The starting design was an antibody Fv modelled against a helix-turn-helix protein from Bradyrhizobium.

Target sequence: MKAKSKSRIDGYVGARIRQSRVALNLNQEQLAKALGISFQQIQNYEKGANGVSAVRLFDICKILNVSLASMFPQDRSESSPRALTHFPADNRTNAA

Starting Fv: VH: EVQLVESGGGVVQPGGSLRLSCAASGFTFSDLGMHWVRQAPGKGLEWVSVIRNEGGNKYYADSVKGRFSISRDDSKNSLYLQMNSLRTEDTALYYCAKLAPYREGGKIYSGIEMDVWGQGTTVTVSS VL: QSVLTQPPSASGTPGQRVTISCSGSSSKIIIPLLNWYQQLPGTAPKLLIYSADKRASGVPDRFSGSKSGTSASLAISGLQSEDEADYYCAALYNGFTRVFGGGTKLTVL

The two are predicted to dock like this:
């Protein structure tokens, strides 16, 4: 019935959402509540089972206080020092 | 039984320094973030500072930035607040509080609510 | 400007239902994650409600929380004399920091 959207980027974005959420001391239910969506939607986003719309990802990044760019792999050019990138990784420590 | 016991309060003159301690027991201290919250006599609660567990990031209320320093020693289950350049408006009862835990994937993480508070230690700054 | 606004006082008689409001004035406040604390006279604050509407462990069912838009409410049904206390709402502010409302003194007549 429903087609699941699964891609390598959806998996990457989902992992970044989880990392940023844990860094803010939020459980999945709290993030869902802050966004006004279901707990299952957050779980599916973090697993990469559902793609995250641009508008939804913008709202997630607002709640999680991270840049939108930090949710994606660095650009394919490793020499792109002026790319509009995420916060530095160590500013987003793996602290709970 | 979870307990938090503050100490180190006292009377100091403006411009002075004081170091508060909070001794923790009954939980795994290193798993959880810790806060200081103060309450001036007859006034409401004012958030002061937090130190995160892993990584140790620290955040401060604007009213104390540059003057107060939060730290922790996980081997001693202790939280500290170094207060420098004290002002009369810093007069308050100082509480420590721990963040609640939550479990995910078999691991324990620090949550956001302050679920257990100590009894507080009094700091008086007067000339 | 207060970022979380509470009435300074509230009152009721035993058995009544009372509500205490908490209004956020900043988009940096995440109302769905708001907490409520009770402070009995001469004691440390105690967590009552977290995530706007979840009761903390050991909190009686007569305490409840709700949210709507930029506001949250604490309701106490079946008011009892031991409910006489100060009540504070609190929220995450700007990520990792916190803000408290000014507090509401509840008197039980």
């Amino acid at each position: 019935m429903k087609a699941k959207s699964k891609s390598r980027i959806d998996g990457y974005v989902g992992a970044r959402i989880r990392q940023s959420r844990v860094a803010l001391n939020l459980n999945q239910e709290q993030l869902a509540k802050a966004l006004g969506i279901s707990f299952q939607q957050i779980q599916n986003y973090e697993k990469g089972a559902n793609g995250v719309s641009a508008v939804r990802l913008f709202d997630i990044c607002k709640i999680l206080n991270v840049s939108l760019a930090s949710m994606f792999p660095q650009d394919r050019s490793e020499s792109s020092p002026r790319a509009l990138t995420h916060f530095p990784a160590d500013n987003r420590t793996n602290a709970a | 039984e979870v307990q938090l016991v503050e100490s180190g309060g006292g009377v100091v003159q403006p411009g002075g320094s004081l170091r508060l301690s909070c001794a923790a027991s009954g939980f795994t201290f290193s798993d959880l973030g810790m806060h200081w919250v103060r309450q001036a006599p007859g006034k409401g609660l004012e958030w002061v500072s937090v130190i995160r567990n892993e990584g140790g990031n620290k955040y401060y209320a604007d009213s104390v930035k540059g003057r107060f320093s939060i730290s922790r020693d996980d081997s001693k289950n202790s939280l500290y607040l170094q207060m420098n350049s004290l002002r009369t408006e810093d007069t308050a009862l100082y509480y420590c509080a721990k963040l609640a835990p939550y479990r995910e994937g078999g691991k324990i993480y620090s949550g956001i609510e302050m679920d257990v508070w100590g009894q507080g230690t009094t700091v008086t700054v007067s000339s | 400007q207060s970022v979380l606004t509470q009435p300074p006082s509230a009152s009721g008689t035993p058995g009544q239902r009372v509500t205490i409001s908490c209004s956020g004035s900043s988009s940096k406040i995440i109302i769905p994650l708001l907490n409520w604390y009770q402070q009995l006279p001469g004691t440390a604050p105690k967590l009552l409600i977290y995530s706007a509407d979840k009761r903390a462990s050991g909190v009686p069912d007569r305490f409840s929380g709700s949210k709507s838009g930029t506001s949250a409410s604490l309701a106490i049904s079946g008011l009892q004399s031991e409910d006489e206390a100060d009540y504070y709402c609190a929220a995450l502010y700007n990520g990792f920091t916190r803000v408290f409302g000014g507090g509401t003194k509840l008197t039980v007549l």

Residues are numbered sequentially along each chain, not by an antibody convention, and binder residues carry the prefix VH or VL. All structures and outcomes described here were computed, and none was measured by experiment.

The Fv sat over a short target loop, Asn25 to Asn27, and the helices on either side. CDR-H3 reached from the target's Arg18 and Arg21 across this loop to Gln30. CDR-L1 and CDR-L2 met the helix bearing Glu29, Lys33 and Ala34, while CDR-H2 and CDR-L3 touched Ala23 and Leu24, respectively. Each mutant was compared with its parent sequence, the best design up to that point.

The first substitution, VH I112F, replaced a CDR-H3 isoleucine that lay against the target's Asn25, Leu26 and Gln30. The mutant was a far poorer predicted binder, and no reliable complex was obtained. Since both residues are hydrophobic, shape was the likely problem: a broad, rigid ring may not fit where a compact branched chain did.

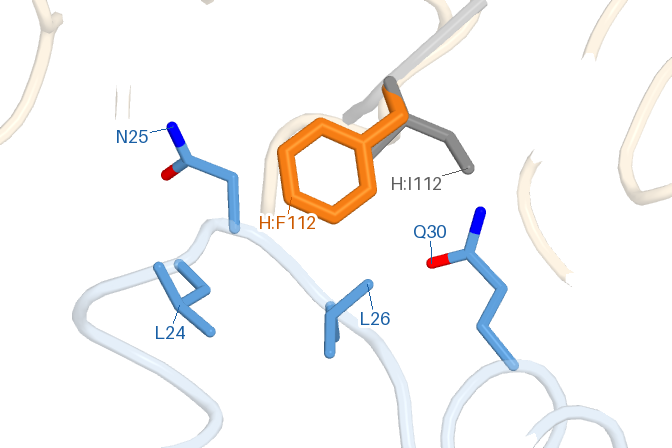
VH I112F is shown with the old side chain in gray, the new one in orange, and target residues Leu24, Asn25, Leu26 and Gln30 in blue. The close-ups each come from a single predicted structure, whose polar contacts are dashed; the text follows the consensus of the predictions, so the two can differ.

In CDR-L3, VL F96D exchanged a phenylalanine resting on the target's Leu24 for aspartate. The calculation strongly disfavored it and gave no dependable binding mode. A carboxylate beside leucine would give up water without gaining a polar partner, a plausible reason for the loss.

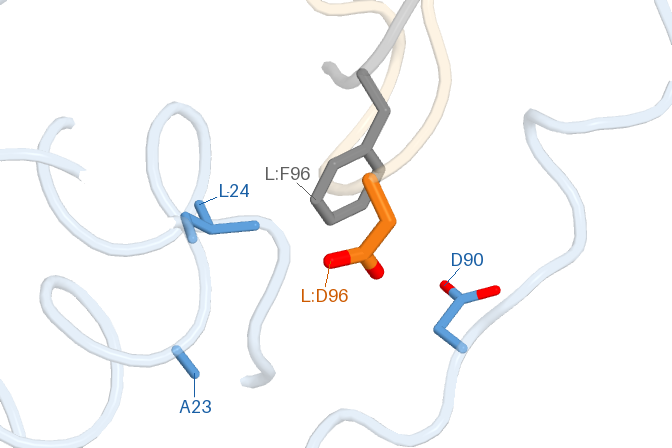
VL F96D appears with target Ala23 and Leu24.

VL P32M altered a CDR-L1 proline in contact with the target's Lys33 and Ala34. The result was a large predicted loss, with the Fv's placement left uncertain. Proline restrains the backbone while offering a small nonpolar surface, and the long, flexible methionine probably reproduced neither property.

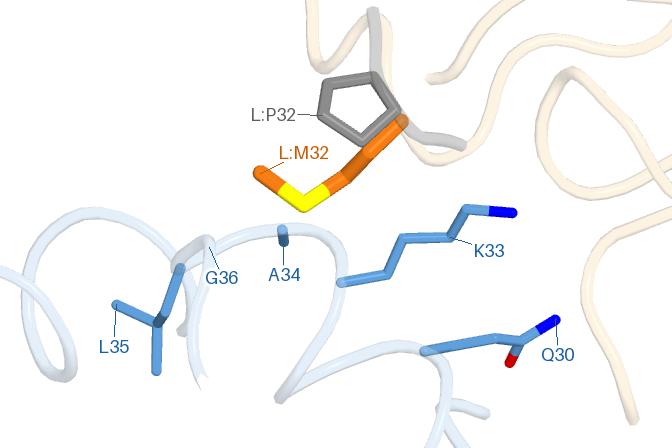
VL P32M, overlaid on the parent's pose, is shown near target Gln30, Lys33 and Ala34.

VH E54I removed a charge from a CDR-H2 position that had no persistent contact with the target. Predicted binding was essentially unchanged, and the parent sequence was kept. Although the pose moved, isoleucine found no steady partner either, suggesting that this position contributed little to recognition.

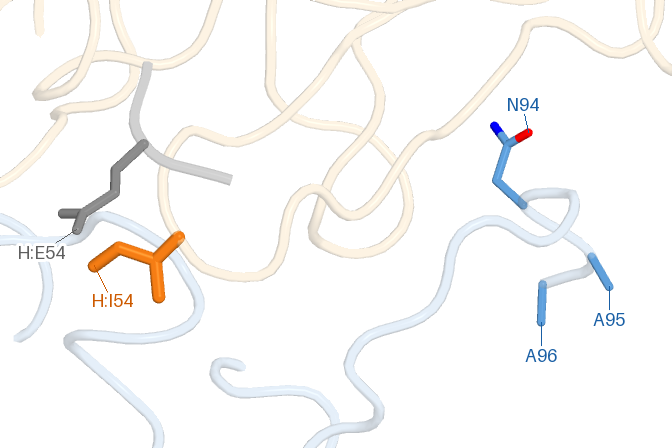
VH E54I is drawn with target Asn94, Ala95 and Ala96.

Nearby, VH R52Y replaced an arginine that touched the target's Ala23 and hydrogen-bonded to its backbone. This mutant was far inferior by the score and could not be placed with confidence. Arginine carries several donors on a flexible chain, and tyrosine's single, rigidly held hydroxyl presumably could not serve the same backbone carbonyl.

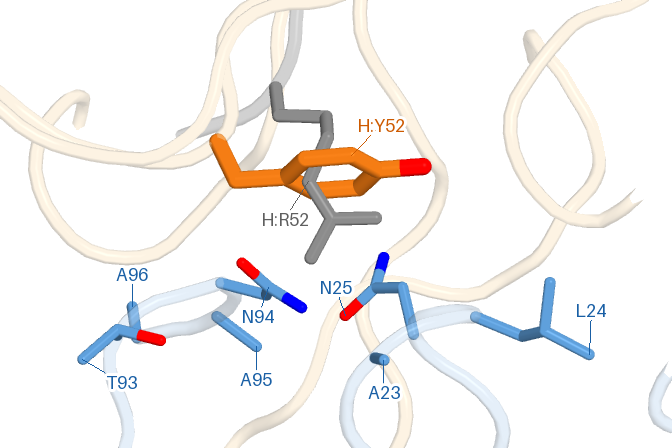
VH R52Y is seen beside target Ala23, Leu24 and Asn25.

VL D53E added one methylene to a CDR-L2 aspartate that formed a salt bridge with the target's Lys33. It was disfavored by the calculation. The glutamate only grazed Lys33, the Fv shifted, and the backbone hydrogen bond from VH Ser110 to the target's Asn25 disappeared. Keeping the charge was apparently insufficient when it sat at a different distance from the backbone.

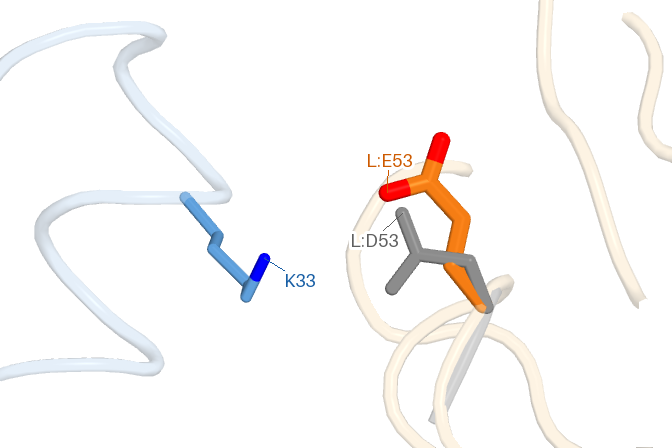
VL D53E and target Lys33 are shown with the old binder superimposed on the new pose.

VH S110F changed a CDR-H3 serine whose main chain made that hydrogen bond to Asn25. A much poorer predicted binder resulted, with no credible pose. A main-chain bond does not require a particular side chain, but it does require close approach, which the phenyl ring may have obstructed.

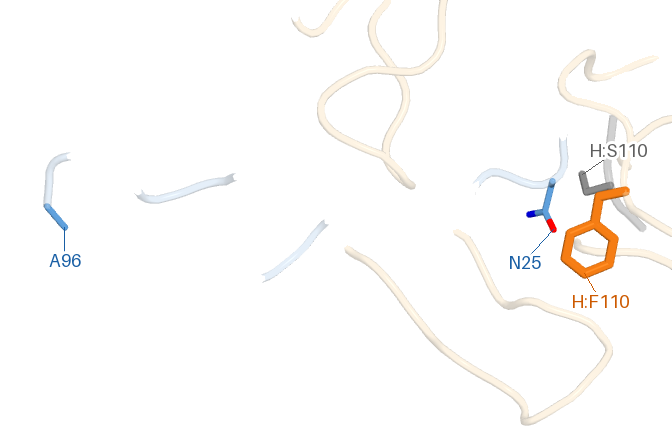
VH S110F is displayed with target Asn25 and Ala96.

VH S110H put a polar ring in place of the same serine. It too brought a large predicted loss and left the binding mode unresolved. With polar and nonpolar rings faring alike, bulk or a disturbed loop conformation seemed a better explanation than hydrophobicity.

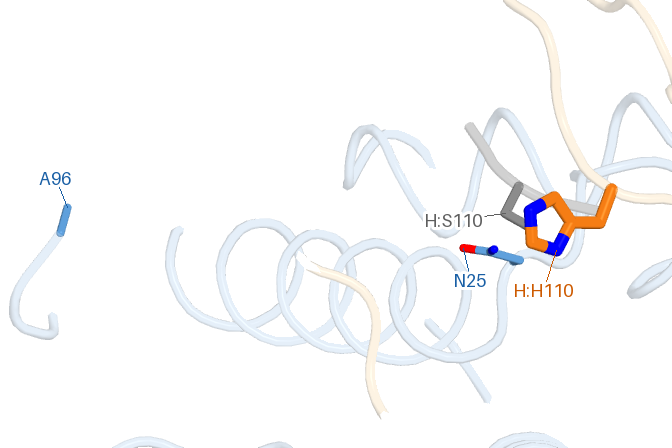
Target Asn25 and Ala96 accompany VH S110H.

The adjacent substitution VH Y109N shortened a tyrosine that hydrogen-bonded to the target's Arg18 and covered Val22. The mutant was heavily disfavored by the calculation, which produced no trustworthy complex. Asparagine can form hydrogen bonds, but it probably lacked both the reach for Arg18 and the nonpolar surface for Val22.

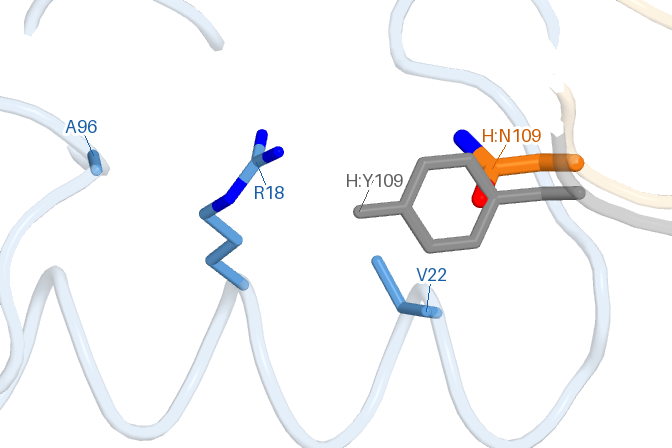
VH Y109N is pictured with target Arg18 and Val22.

VL G95R placed a long, basic side chain in CDR-L3, where glycine had made no lasting target contact. This was a predicted gain, and the mutant became the parent sequence. In an adjusted pose, the arginine lay against the target's Leu24, Ile63 and Asn65 and donated hydrogen bonds to the backbone of Lys62 and Ile63. Carbonyls at the end of a helix often lack partners within it, so the guanidinium group may have capped this helix while the aliphatic stem added packing.

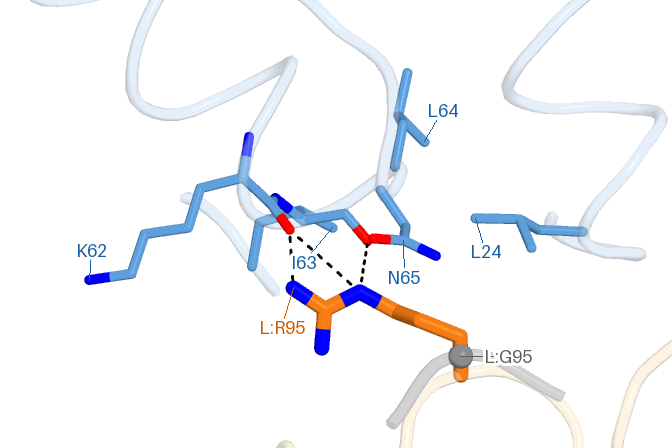
VL G95R is shown among target Leu24, Lys62, Ile63 and Asn65.

On this background, VH E104D shortened a CDR-H3 glutamate that formed salt bridges with the target's Arg18 and Arg21, close to the like-charged Glu46. By the score the mutant was markedly inferior, and its pose was uncertain. Aspartate probably could not extend far enough to engage both arginines.

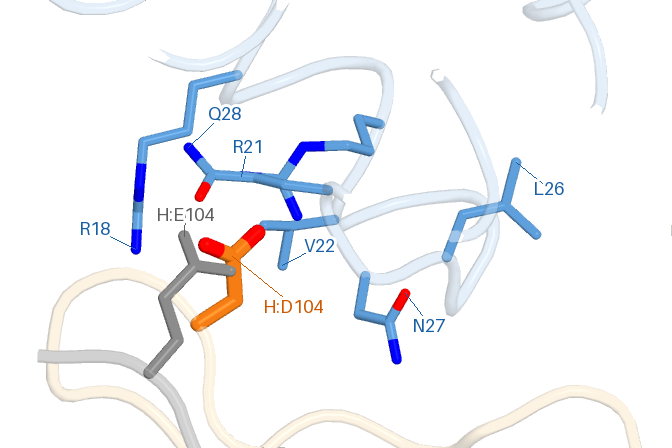
VH E104D, laid onto the parent's pose, appears with target Arg18 and Arg21.

VH Y102T replaced a CDR-H3 tyrosine that rested on the target's Leu26 and Asn27 and hydrogen-bonded to the Leu26 backbone. The predicted loss was large, and no convincing complex emerged. Threonine retains a hydroxyl but holds it near the main chain, so it would be expected to forfeit both the bond and the ring's packing.

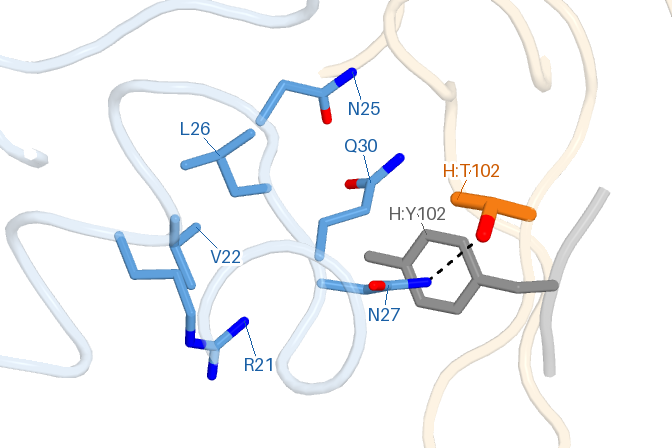
VH Y102T is drawn near target Asn25, Leu26 and Asn27.

VL R95L exchanged the new arginine, with its packing and its bonds to the target's Lys62 and Ile63 backbone, for leucine. The mutant was a far poorer predicted binder than its parent. The pose shifted, and leucine still touched Leu24 and Asn65 but lost Ile63 and both backbone partners. This suggested that arginine's reach and hydrogen bonding mattered beyond simply filling the space.

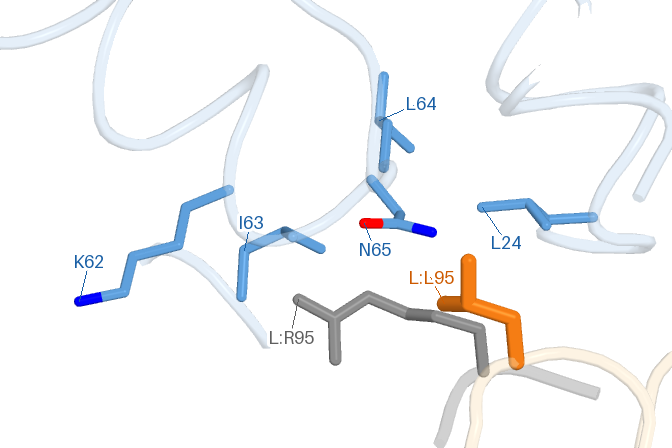
VL R95L is seen with target Leu24, Lys62, Ile63 and Asn65.

In CDR-L2, VL S51W enlarged a serine whose backbone hydrogen-bonded to the target's Lys33. The calculation disfavored it by a wide margin and settled on no reliable arrangement. As at VH Ser110, a large ring may have prevented the close approach that a main-chain bond needs.

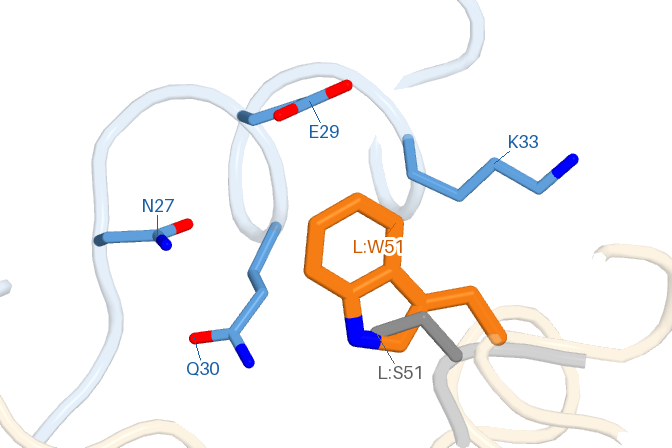
VL S51W is displayed beside target Glu29, Gln30 and Lys33.

VL F96I replaced the phenylalanine lying on the target's Leu24 with a smaller nonpolar residue. This mutant was superior by the score and became the parent sequence, retaining VL Arg95. The isoleucine made only marginal contact with Leu24, so the contacts did not explain the gain. It may have better accommodated the neighboring arginine, but it was never tested without it.

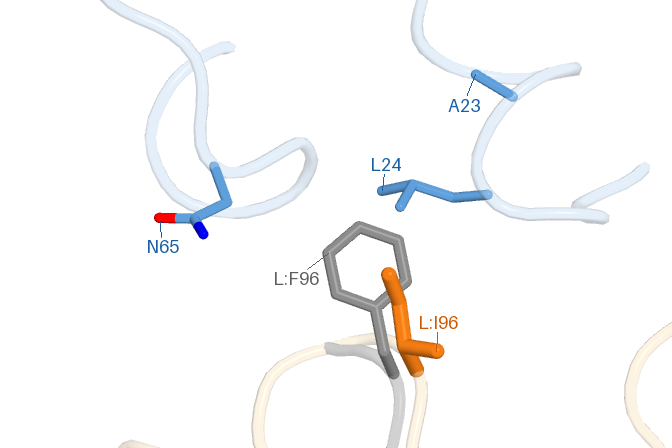
VL F96I is shown with target Ala23, Leu24 and Asn65.

VH E104D was then repeated in the new parent sequence, again changing the glutamate paired with the target's Arg18 and Arg21. Once more the predicted loss was large and the pose undetermined. The change in CDR-L3 had evidently not eased the apparent need for the longer acid.

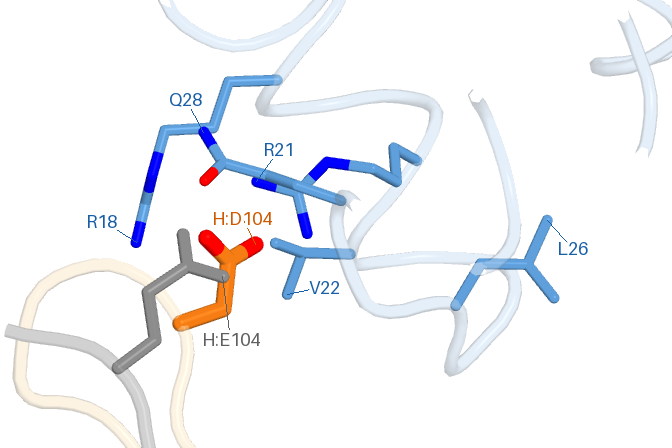
The repeated VH E104D is overlaid on its parent's pose near target Arg18 and Arg21.

The best design overall carried VL G95R/F96I. It was a far better predicted binder than the starting Fv, although its interface was modelled with only moderate confidence. Most original contacts persisted, and VH Arg52 now also hydrogen-bonded to the target's Asn25.

Final Fv: VH: EVQLVESGGGVVQPGGSLRLSCAASGFTFSDLGMHWVRQAPGKGLEWVSVIRNEGGNKYYADSVKGRFSISRDDSKNSLYLQMNSLRTEDTALYYCAKLAPYREGGKIYSGIEMDVWGQGTTVTVSS VL: QSVLTQPPSASGTPGQRVTISCSGSSSKIIIPLLNWYQQLPGTAPKLLIYSADKRASGVPDRFSGSKSGTSASLAISGLQSEDEADYYCAALYNRITRVFGGGTKLTVL

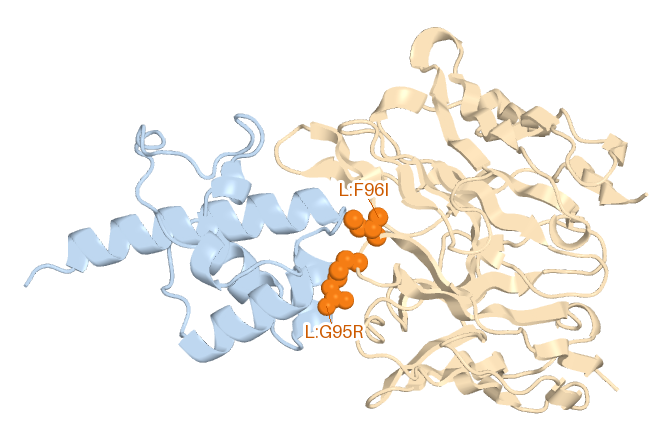
The whole final complex is shown with the target in pale blue, the binder in pale orange, and the side chains that differ from the start as orange spheres.

Against this target, the predictions favored acids of matched length for the basic residues: glutamate at VH 104 for Arg18 and Arg21, and aspartate at VL 53 for Lys33. They favored tyrosines at VH 102 and VH 109, each combining packing with a hydrogen bond, and arginines at VH 52 and VL 95, reaching the target backbone at Ala23 and at Lys62 and Ile63. Compact nonpolar residues were preferred at VH 112 (isoleucine), VL 32 (proline) and, alongside VL Arg95, VL 96 (isoleucine). The calculation disfavored rings at VH 112 or in place of the serines at VH 110 and VL 51, an acid beside the target's Leu24, and replacements that kept a charge or hydroxyl but changed its reach.